# Interface edits in a minibinder against a Sphingomonas putative ester cyclase

The target was a putative ester cyclase from Sphingomonas.

Target sequence: MNLEITYHAYLDYLNSKDLAQLERFVAENVIHNGQSVGLEGYRKMIADDQSDIPDLRFTAELLIADVSNIAARLRFDCHPKRRFRDIDVNGRRVIFHENVFYRFANGKIQEVWSVMDKAEIEKNVAAV

Starting binder sequence: MSKKKKIQRQEVEIFISKKGVVFKTKATSLDLETGEETVKEDVFEIPPDGDLSEEEGEKFANLYVAFQRKIAEHEGYEFLQTVKVYILDDDEQ

Predicted structure:
Amino acid sequence: MNLEITYHAYLDYLNSKDLAQLERFVAENVIHNGQSVGLEGYRKMIADDQSDIPDLRFTAELLIADVSNIAARLRFDCHPKRRFRDIDVNGRRVIFHENVFYRFANGKIQEVWSVMDKAEIEKNVAAV
Amino acid sequence: MSKKKKIQRQEVEIFISKKGVVFKTKATSLDLETGEETVKEDVFEIPPDGDLSEEEGEKFANLYVAFQRKIAEHEGYEFLQTVKVYILDDDEQ
């Protein structure tokens, strides 16, 4: 399995805004940041972000893989409607990054470790 | 070819144990045109579900180290990295 191709297909899927087939890419018992959120919890996390950010688009700025893991730097350029990650954005344009590590098992995302750079969002909001 | 106009020195301490991998990072960035220097310190943890083997921990460490270089180079830094890896047993947590 070529993980880079699989990951790009996953991002394209997320960008389609239809989360009904998330099980194609994400394991039923997926763990996010050490918490067993499961597929439905993971689906809800993404759906909540899509609701908060109507123009949400996942773009992999950087990607590196080994046999079973991916590290990705995701770049977001978007307009959150109101609050996002406890920051009052109120429709202003923000550009920020998320560094995310993935462990794949049986061709699906099994564990995710994600850190979002909230300081970038704060900086964009402060600059008006 | 022109020389990079900014430098980042990164010191990474990586602690590998059954409970996961901890990355303690200090990055010092210098803008050679303005002389501006910034320092950023971070802690990043990969807590596994269950015990982490040393081999799995080393894979995450290698991936993290390579990933940091890709980020710095993408942002236009000349990148200098020092990495220290500590393998912890149960008593050293």

All structures, and all judgments of whether an edit strengthened, weakened or preserved binding, were computed rather than measured.

## Helix 1 and the end of strand 3

In trial 1, with F67->H, the binder's predicted association with the target deteriorated sharply. F67, on binder helix 1, had rested against target I64, A71, A72, R73, N99 and F101, whereas histidine reached only I64, A71 and F101. Other helix contacts also fell away, including the hydrogen bond from binder H74 to target E61. A polar ring probably suited this largely nonpolar patch poorly. The starting design remained the reference, the design to which the next edits were applied.

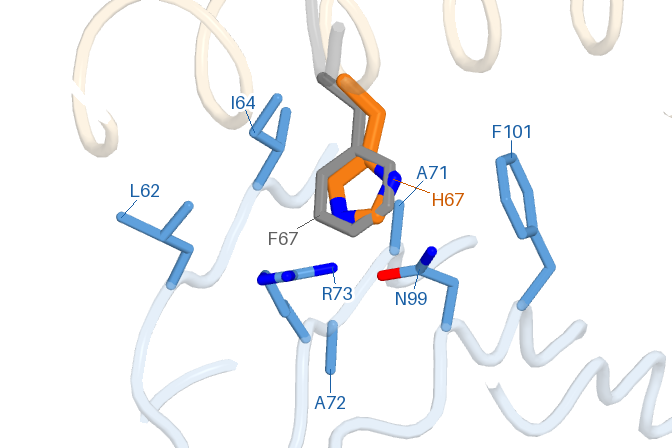
F67->H is shown among target I64, A71, R73, N99 and F101, with the old side chain gray, the new one orange and target residues blue. Here and below, any dashes link polar atoms that lie close in one sampled model; the description keeps to bonds found in a majority of the models.

Following A66->F in trial 2, the binder was expected to bind far less tightly than the reference. A66, on helix 1, had only grazed target I64, and the variant could not be placed reliably on the target. There may have been no room for a large ring at this position, although no dependable structure was available to confirm a clash. The edit was dropped.

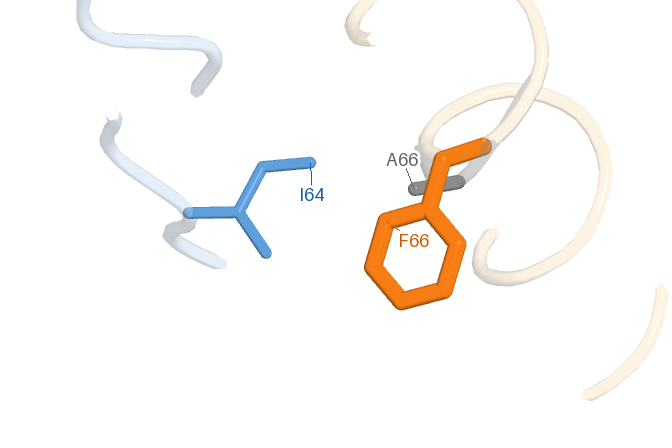
A66->F is shown beside target I64.

Trial 3 concerned E45->P/F67->Q, which severely hurt predicted binding. Binder E45, on strand 3, had made only marginal contact with target W113, while F67 had covered the patch around target A71 and F101. The variant had no dependable binding geometry. Proline can disrupt a strand by removing a backbone hydrogen-bond donor, and glutamine is costly to bury against nonpolar groups, so either edit could have been responsible. Neither was kept.

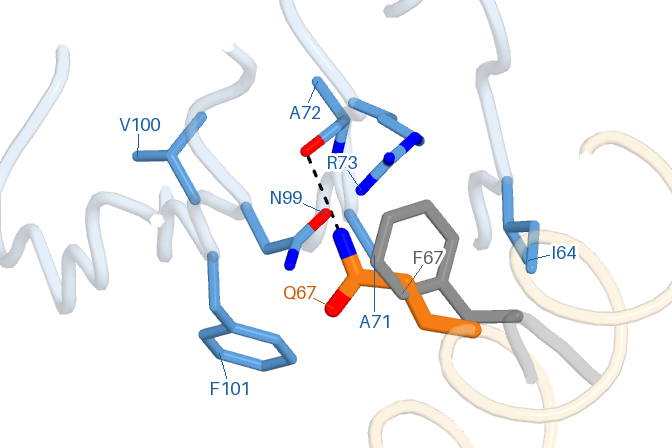
F67->Q is shown with target I64, A71, A72, R73, N99 and F101.

In trial 4, modelled binding under I46->M/D49->P was improved. On binder strand 3, I46 had touched target W113, and methionine extended to target F101 as well. In the following loop, D49 had leaned on target I31 and formed a backbone hydrogen bond with target E111, whereas P49 simply lay against E111. Binder F44 also gained target N99 and binder K70 gained target L62, although the H74 hydrogen bond to target E61 was lost. Flexible methionine may have fitted the aromatic rings better, and proline may have stiffened the loop, but their effects were not separated. Both entered the reference.

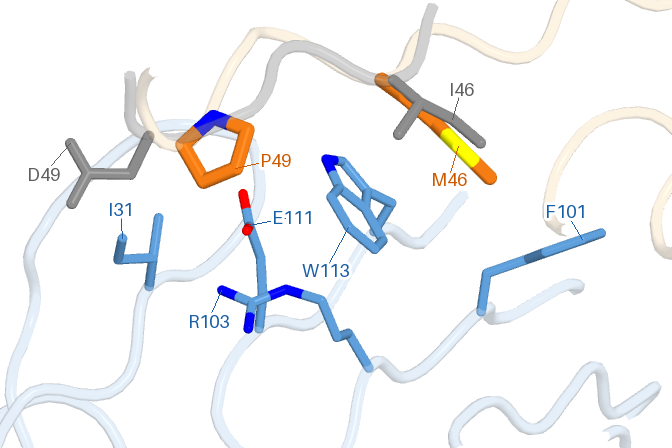
I46->M and D49->P are shown with target I31, F101, R103, E111 and W113.

## The helix face and the target's strands

For the F67->Q/K70->I/I71->L variant of trial 5, predicted affinity declined steeply. In the reference, F67 had occupied its broad patch, K70 had lain along target L62 and I64, and I71 had met target L62 and R73. No reliable complex emerged after the edits. The result shared F67->Q with trial 3 and was consistent with a penalty for polarity there, though the other edits could also have contributed. The reference was unchanged.

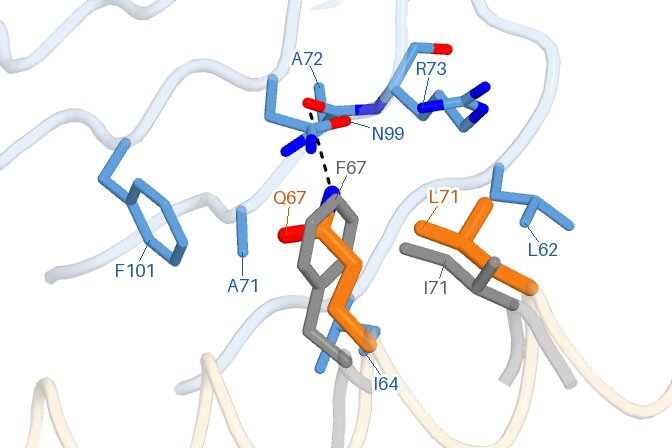
F67->Q and I71->L are shown with target L62, I64, A71, R73 and F101.

In trial 6, F67->L produced tighter predicted binding than the reference. Leucine retained target I64, N99 and F101 while giving up A71, A72 and R73. Elsewhere, binder H74 recovered its hydrogen bond to target E61, and binder L63 lost target A71. Since histidine had also narrowed the contact patch, with the opposite result, nonpolar character seemed to matter more than reach. The smaller leucine may have let the helix settle more comfortably. It was carried forward.

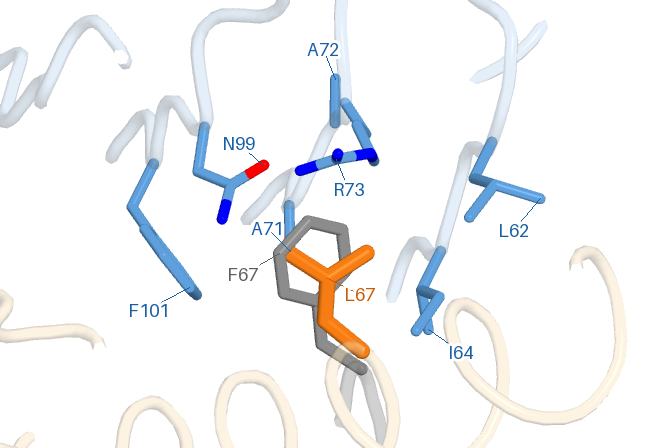
F67->L is shown among target I64, A71, A72, R73, N99 and F101.

With K59->P in trial 7, the modelled association seemed to hold. Lysine and proline at this helix 1 position both just brushed target D66 and N69, and binder P47 gained a backbone hydrogen bond to target W113. Proline often destabilizes helices, but a site early in the helix and peripheral to the interface apparently tolerated it. The edit brought no clear advantage and was not adopted.

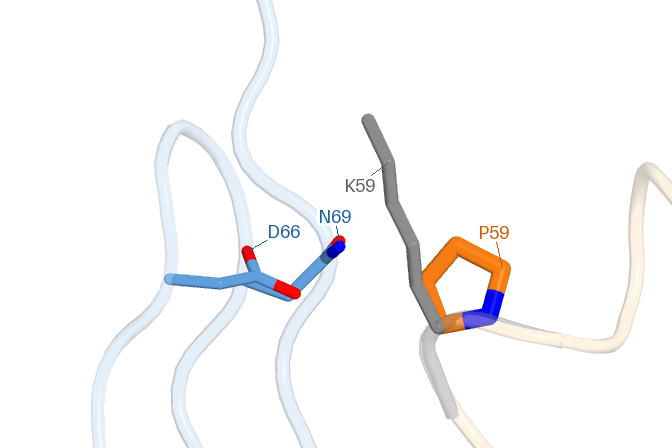
K59->P is shown near target D66 and N69.

Following G50->N/F60->L/E75->D in trial 8, the binder was predicted to bind more tightly. Loop position 50 had no persistent target contact before or after. On helix 1, L60 kept target N69 and W113 but released F101, Y102 and R103. E75 had scarcely reached target R73 in the reference, whereas the shorter D75 formed a salt bridge with it.

Binder E56 also gained a hydrogen bond to target N69 and contact with target R103, and binder L63 exchanged target F101 for A71. Binder F44 lost target N99, and H74 lost its hydrogen bond. The new polar pairings offered a plausible explanation, but no single edit could be credited. All three joined the reference.

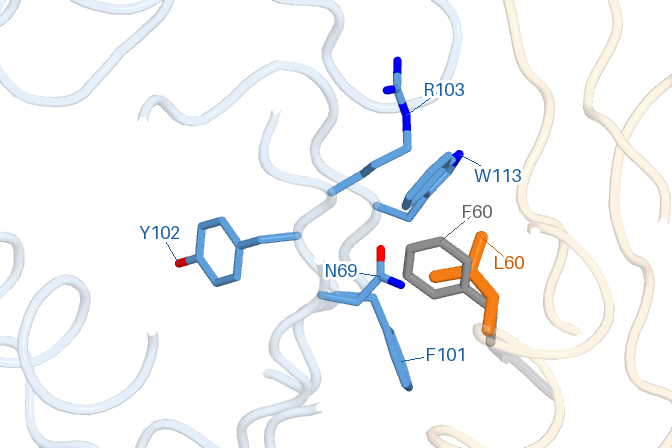
F60->L is shown with target N69, F101, Y102, R103 and W113.

Trial 9 examined F44->Y/E56->D, which hurt computed binding. F44, on binder strand 3, had contacted target F101, W113, S114 and V115, and tyrosine kept only F101 and V115. D56 lost the contacts that E56 had made with target N69 and R103, and binder L60 also parted from N69. The added hydroxyl may have displaced the ring, while aspartate was probably too short to reach its partners. Both edits were discarded.

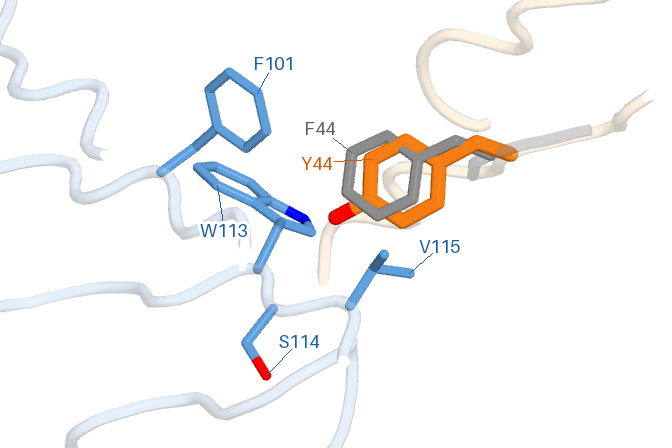
F44->Y is shown against target F101, W113, S114 and V115.

In trial 10, predicted binding under L67->I/D75->R was impaired. In this reference, L67 touched target I64, A71, A72, N99 and F101. Isoleucine, which branches closer to the backbone, lost A72 and N99 and picked up target L62. R75 replaced the salt bridge with a positive charge close to target R73. Binder F44 and L63 also lost target S114 and A71, respectively. Charge repulsion and a poorer fit were both plausible causes, and the reference stood.

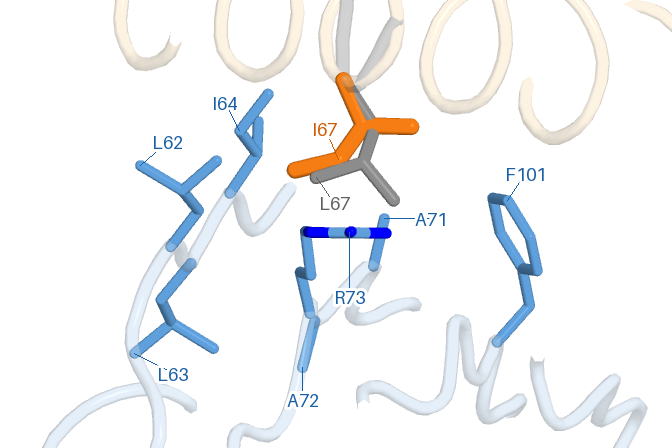
L67->I is shown with target L62, I64, A71, A72, R73 and F101.

## Strand 3 and its adjoining loop

For the P48->A variant of trial 11, computed affinity improved. P48, in the binder loop, had made no lasting contact with the target, and alanine only skimmed target E111. The contacts did not explain the gain. One possibility was that interrupting the run of prolines at positions 47 to 49 relaxed the backbone. The variant became the reference.

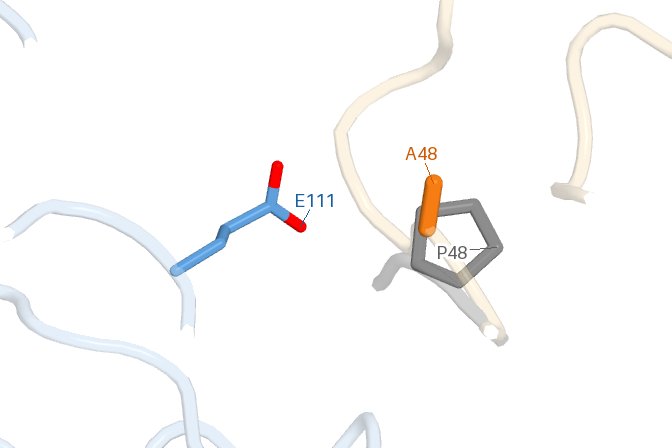
P48->A is shown near target E111.

In trial 12, E45->D produced predicted binding about equivalent to that of the reference. Both acidic side chains on strand 3 made only glancing contact with target W113. Binder L63 regained target F101 without evident benefit. Side-chain length seemed to matter little at position 45, and glutamate was retained.

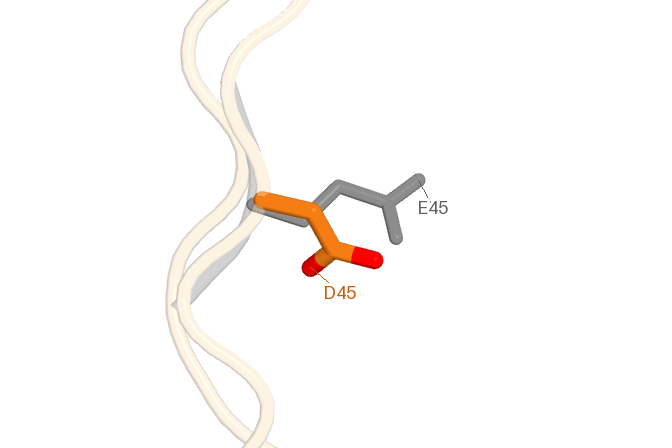
E45->D is shown with no target residue close enough to be drawn.

## Helix and strand contacts around target I64 and W113

With L63->I/K70->R in trial 13, the predicted association appeared to stay level. Binder I63 kept leucine's contacts with target I64, N69 and A71 and added A65 and I70. Binder R70 reached target L62 as well as I64. These conservative helix edits widened the contact surface without a clear gain, illustrating that touching more residues need not make a better design. Neither was carried forward.

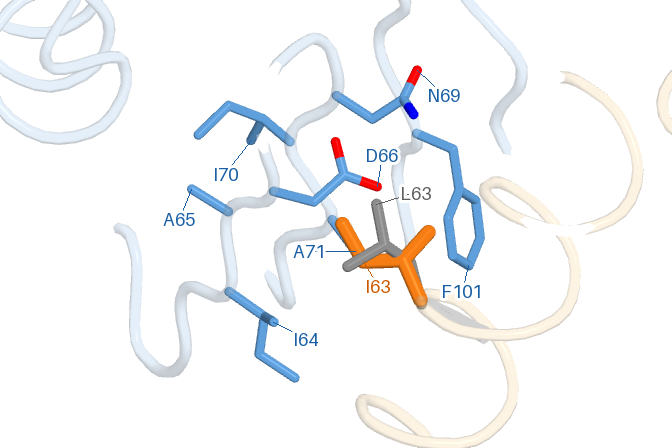
Binder L63->I is shown with target I64, A65, N69, I70 and A71.

Following F44->I/L60->P/L67->M in trial 14, the binder was expected to bind much less tightly. I44 retained only target V115, losing S114 and the aromatic partners F101 and W113. P60 lost leucine's hold on target N69 and W113. M67 shifted away from target N99 and F101 toward target L62 and L63, while the binder's own L63 lost target A71. Each edit thus withdrew contact from target F101, W113 or both, which probably contributed to the large decline, although their shares were unknown. The set was rejected.

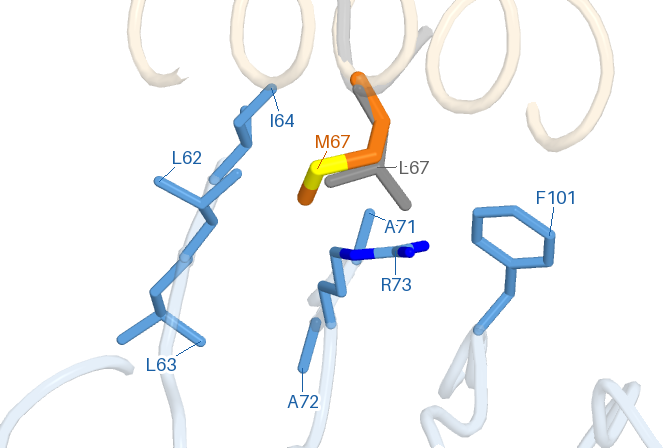
L67->M is shown among target L62, L63, I64, A71, A72 and F101.

Trial 15 turned to K70->L, which left modelled binding essentially unchanged. Binder K70 had lain against target I64, presumably through the hydrocarbon part of its side chain, and leucine added target L62. As with arginine in trial 13, the extra contact brought no clear benefit, and the positive charge appeared dispensable. Lysine stayed in the reference.

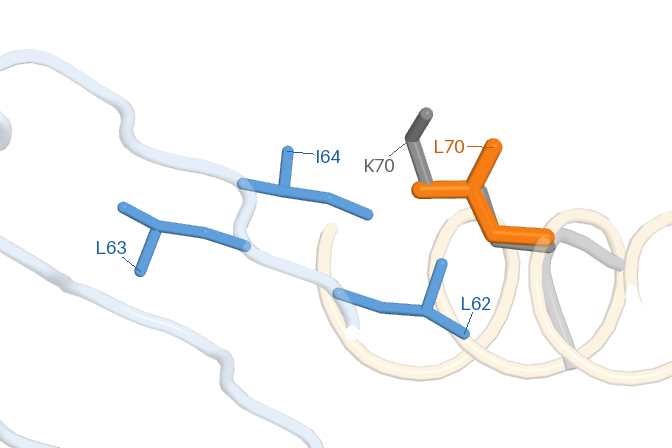
K70->L is shown beside target L62, L63 and I64.

In trial 16, predicted binding under E45->N was preserved. Asparagine, like glutamate, only grazed target W113. Together with trial 12, this suggested that the position needed neither a long side chain nor a negative charge. The edit was not retained.

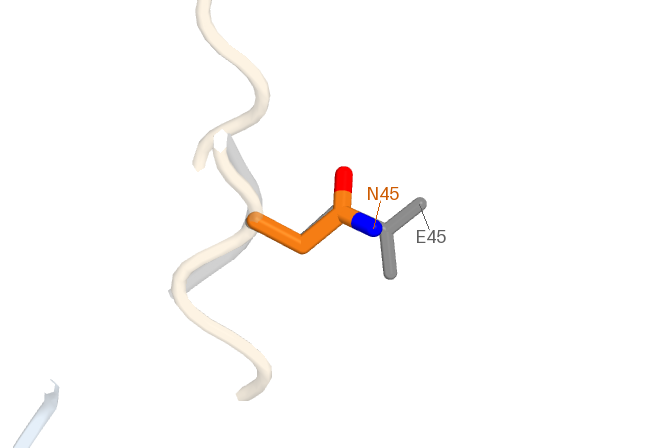
E45->N is shown without target residues, as none lay near enough to be drawn.

For the P47->M variant of trial 17, computed affinity held steady. P47, on binder strand 3, had rested on target loop residues N33 and G34 and formed a backbone hydrogen bond with target W113. Methionine lost the loop contacts but kept the bond, suggesting that packing against this loop was not essential. Proline remained in place.

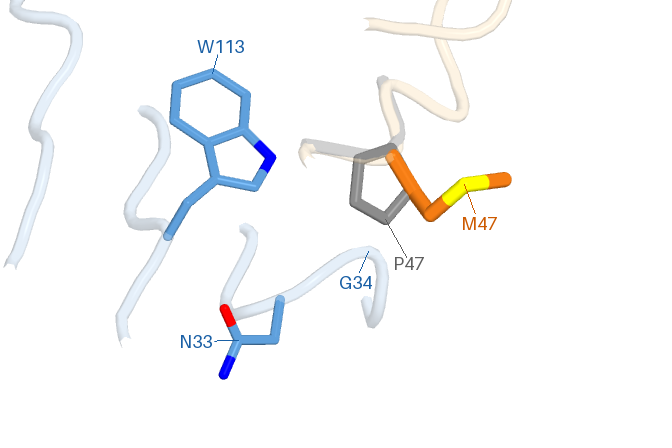
P47->M is shown with target N33, G34 and W113.

## The whole interface

The best design was the reference established in trial 11, carrying I46->M/P48->A/D49->P/G50->N/F60->L/F67->L/E75->D. Its predicted binding was far better than that of the starting design, and its interface was modelled with confidence.

Final binder sequence: MSKKKKIQRQEVEIFISKKGVVFKTKATSLDLETGEETVKEDVFEMPAPNDLSEEEGEKLANLYVALQRKIAEHDGYEFLQTVKVYILDDDEQ

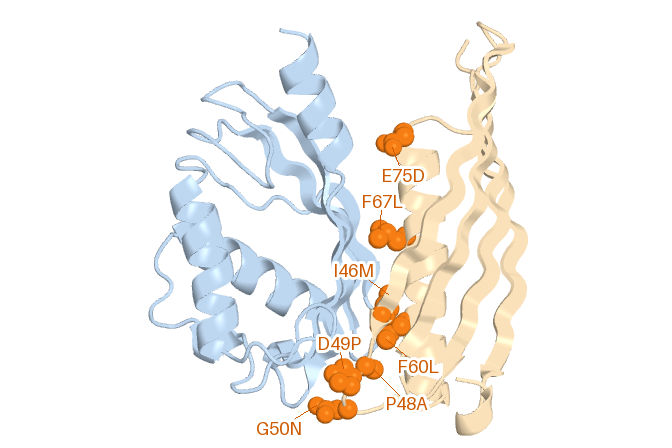
The final complex is shown with the target pale blue, the binder pale orange and the side chains that differ from the start as orange spheres.

The predictions favored a largely nonpolar binder face laid across the target's strands. On strand 3, F44 and M46 covered target F101 and W113, and the backbone at position 47 hydrogen-bonded to W113. On helix 1, L60, L63, Y64 and L67 covered the surface formed by target I64, N69, A71, F101 and W113, with I71 and H74 extending the interface to target E61, L62 and R73. The clearest preferences, each isolated by a single edit, were leucine over phenylalanine at binder position 67 and alanine over proline at 48. Acidic residues flanking the nonpolar face, E56 near target N69 and D75 opposite target R73, were also favored, though that evidence came from combined edits.

The predictions argued against a polar side chain at binder position 67 and a bulky ring at 66. Less directly, they disfavored replacing F44 with tyrosine or isoleucine, shortening E56, and placing proline at 45 or 60, isoleucine or methionine at 67, or a positive charge at 75. Positions 45, 47, 59, 63 and 70 accepted some substitutions without clear benefit. Overall, they favored well-fitted hydrophobic side chains at the center and complementary polar groups at the edges over simply enlarging the contact surface.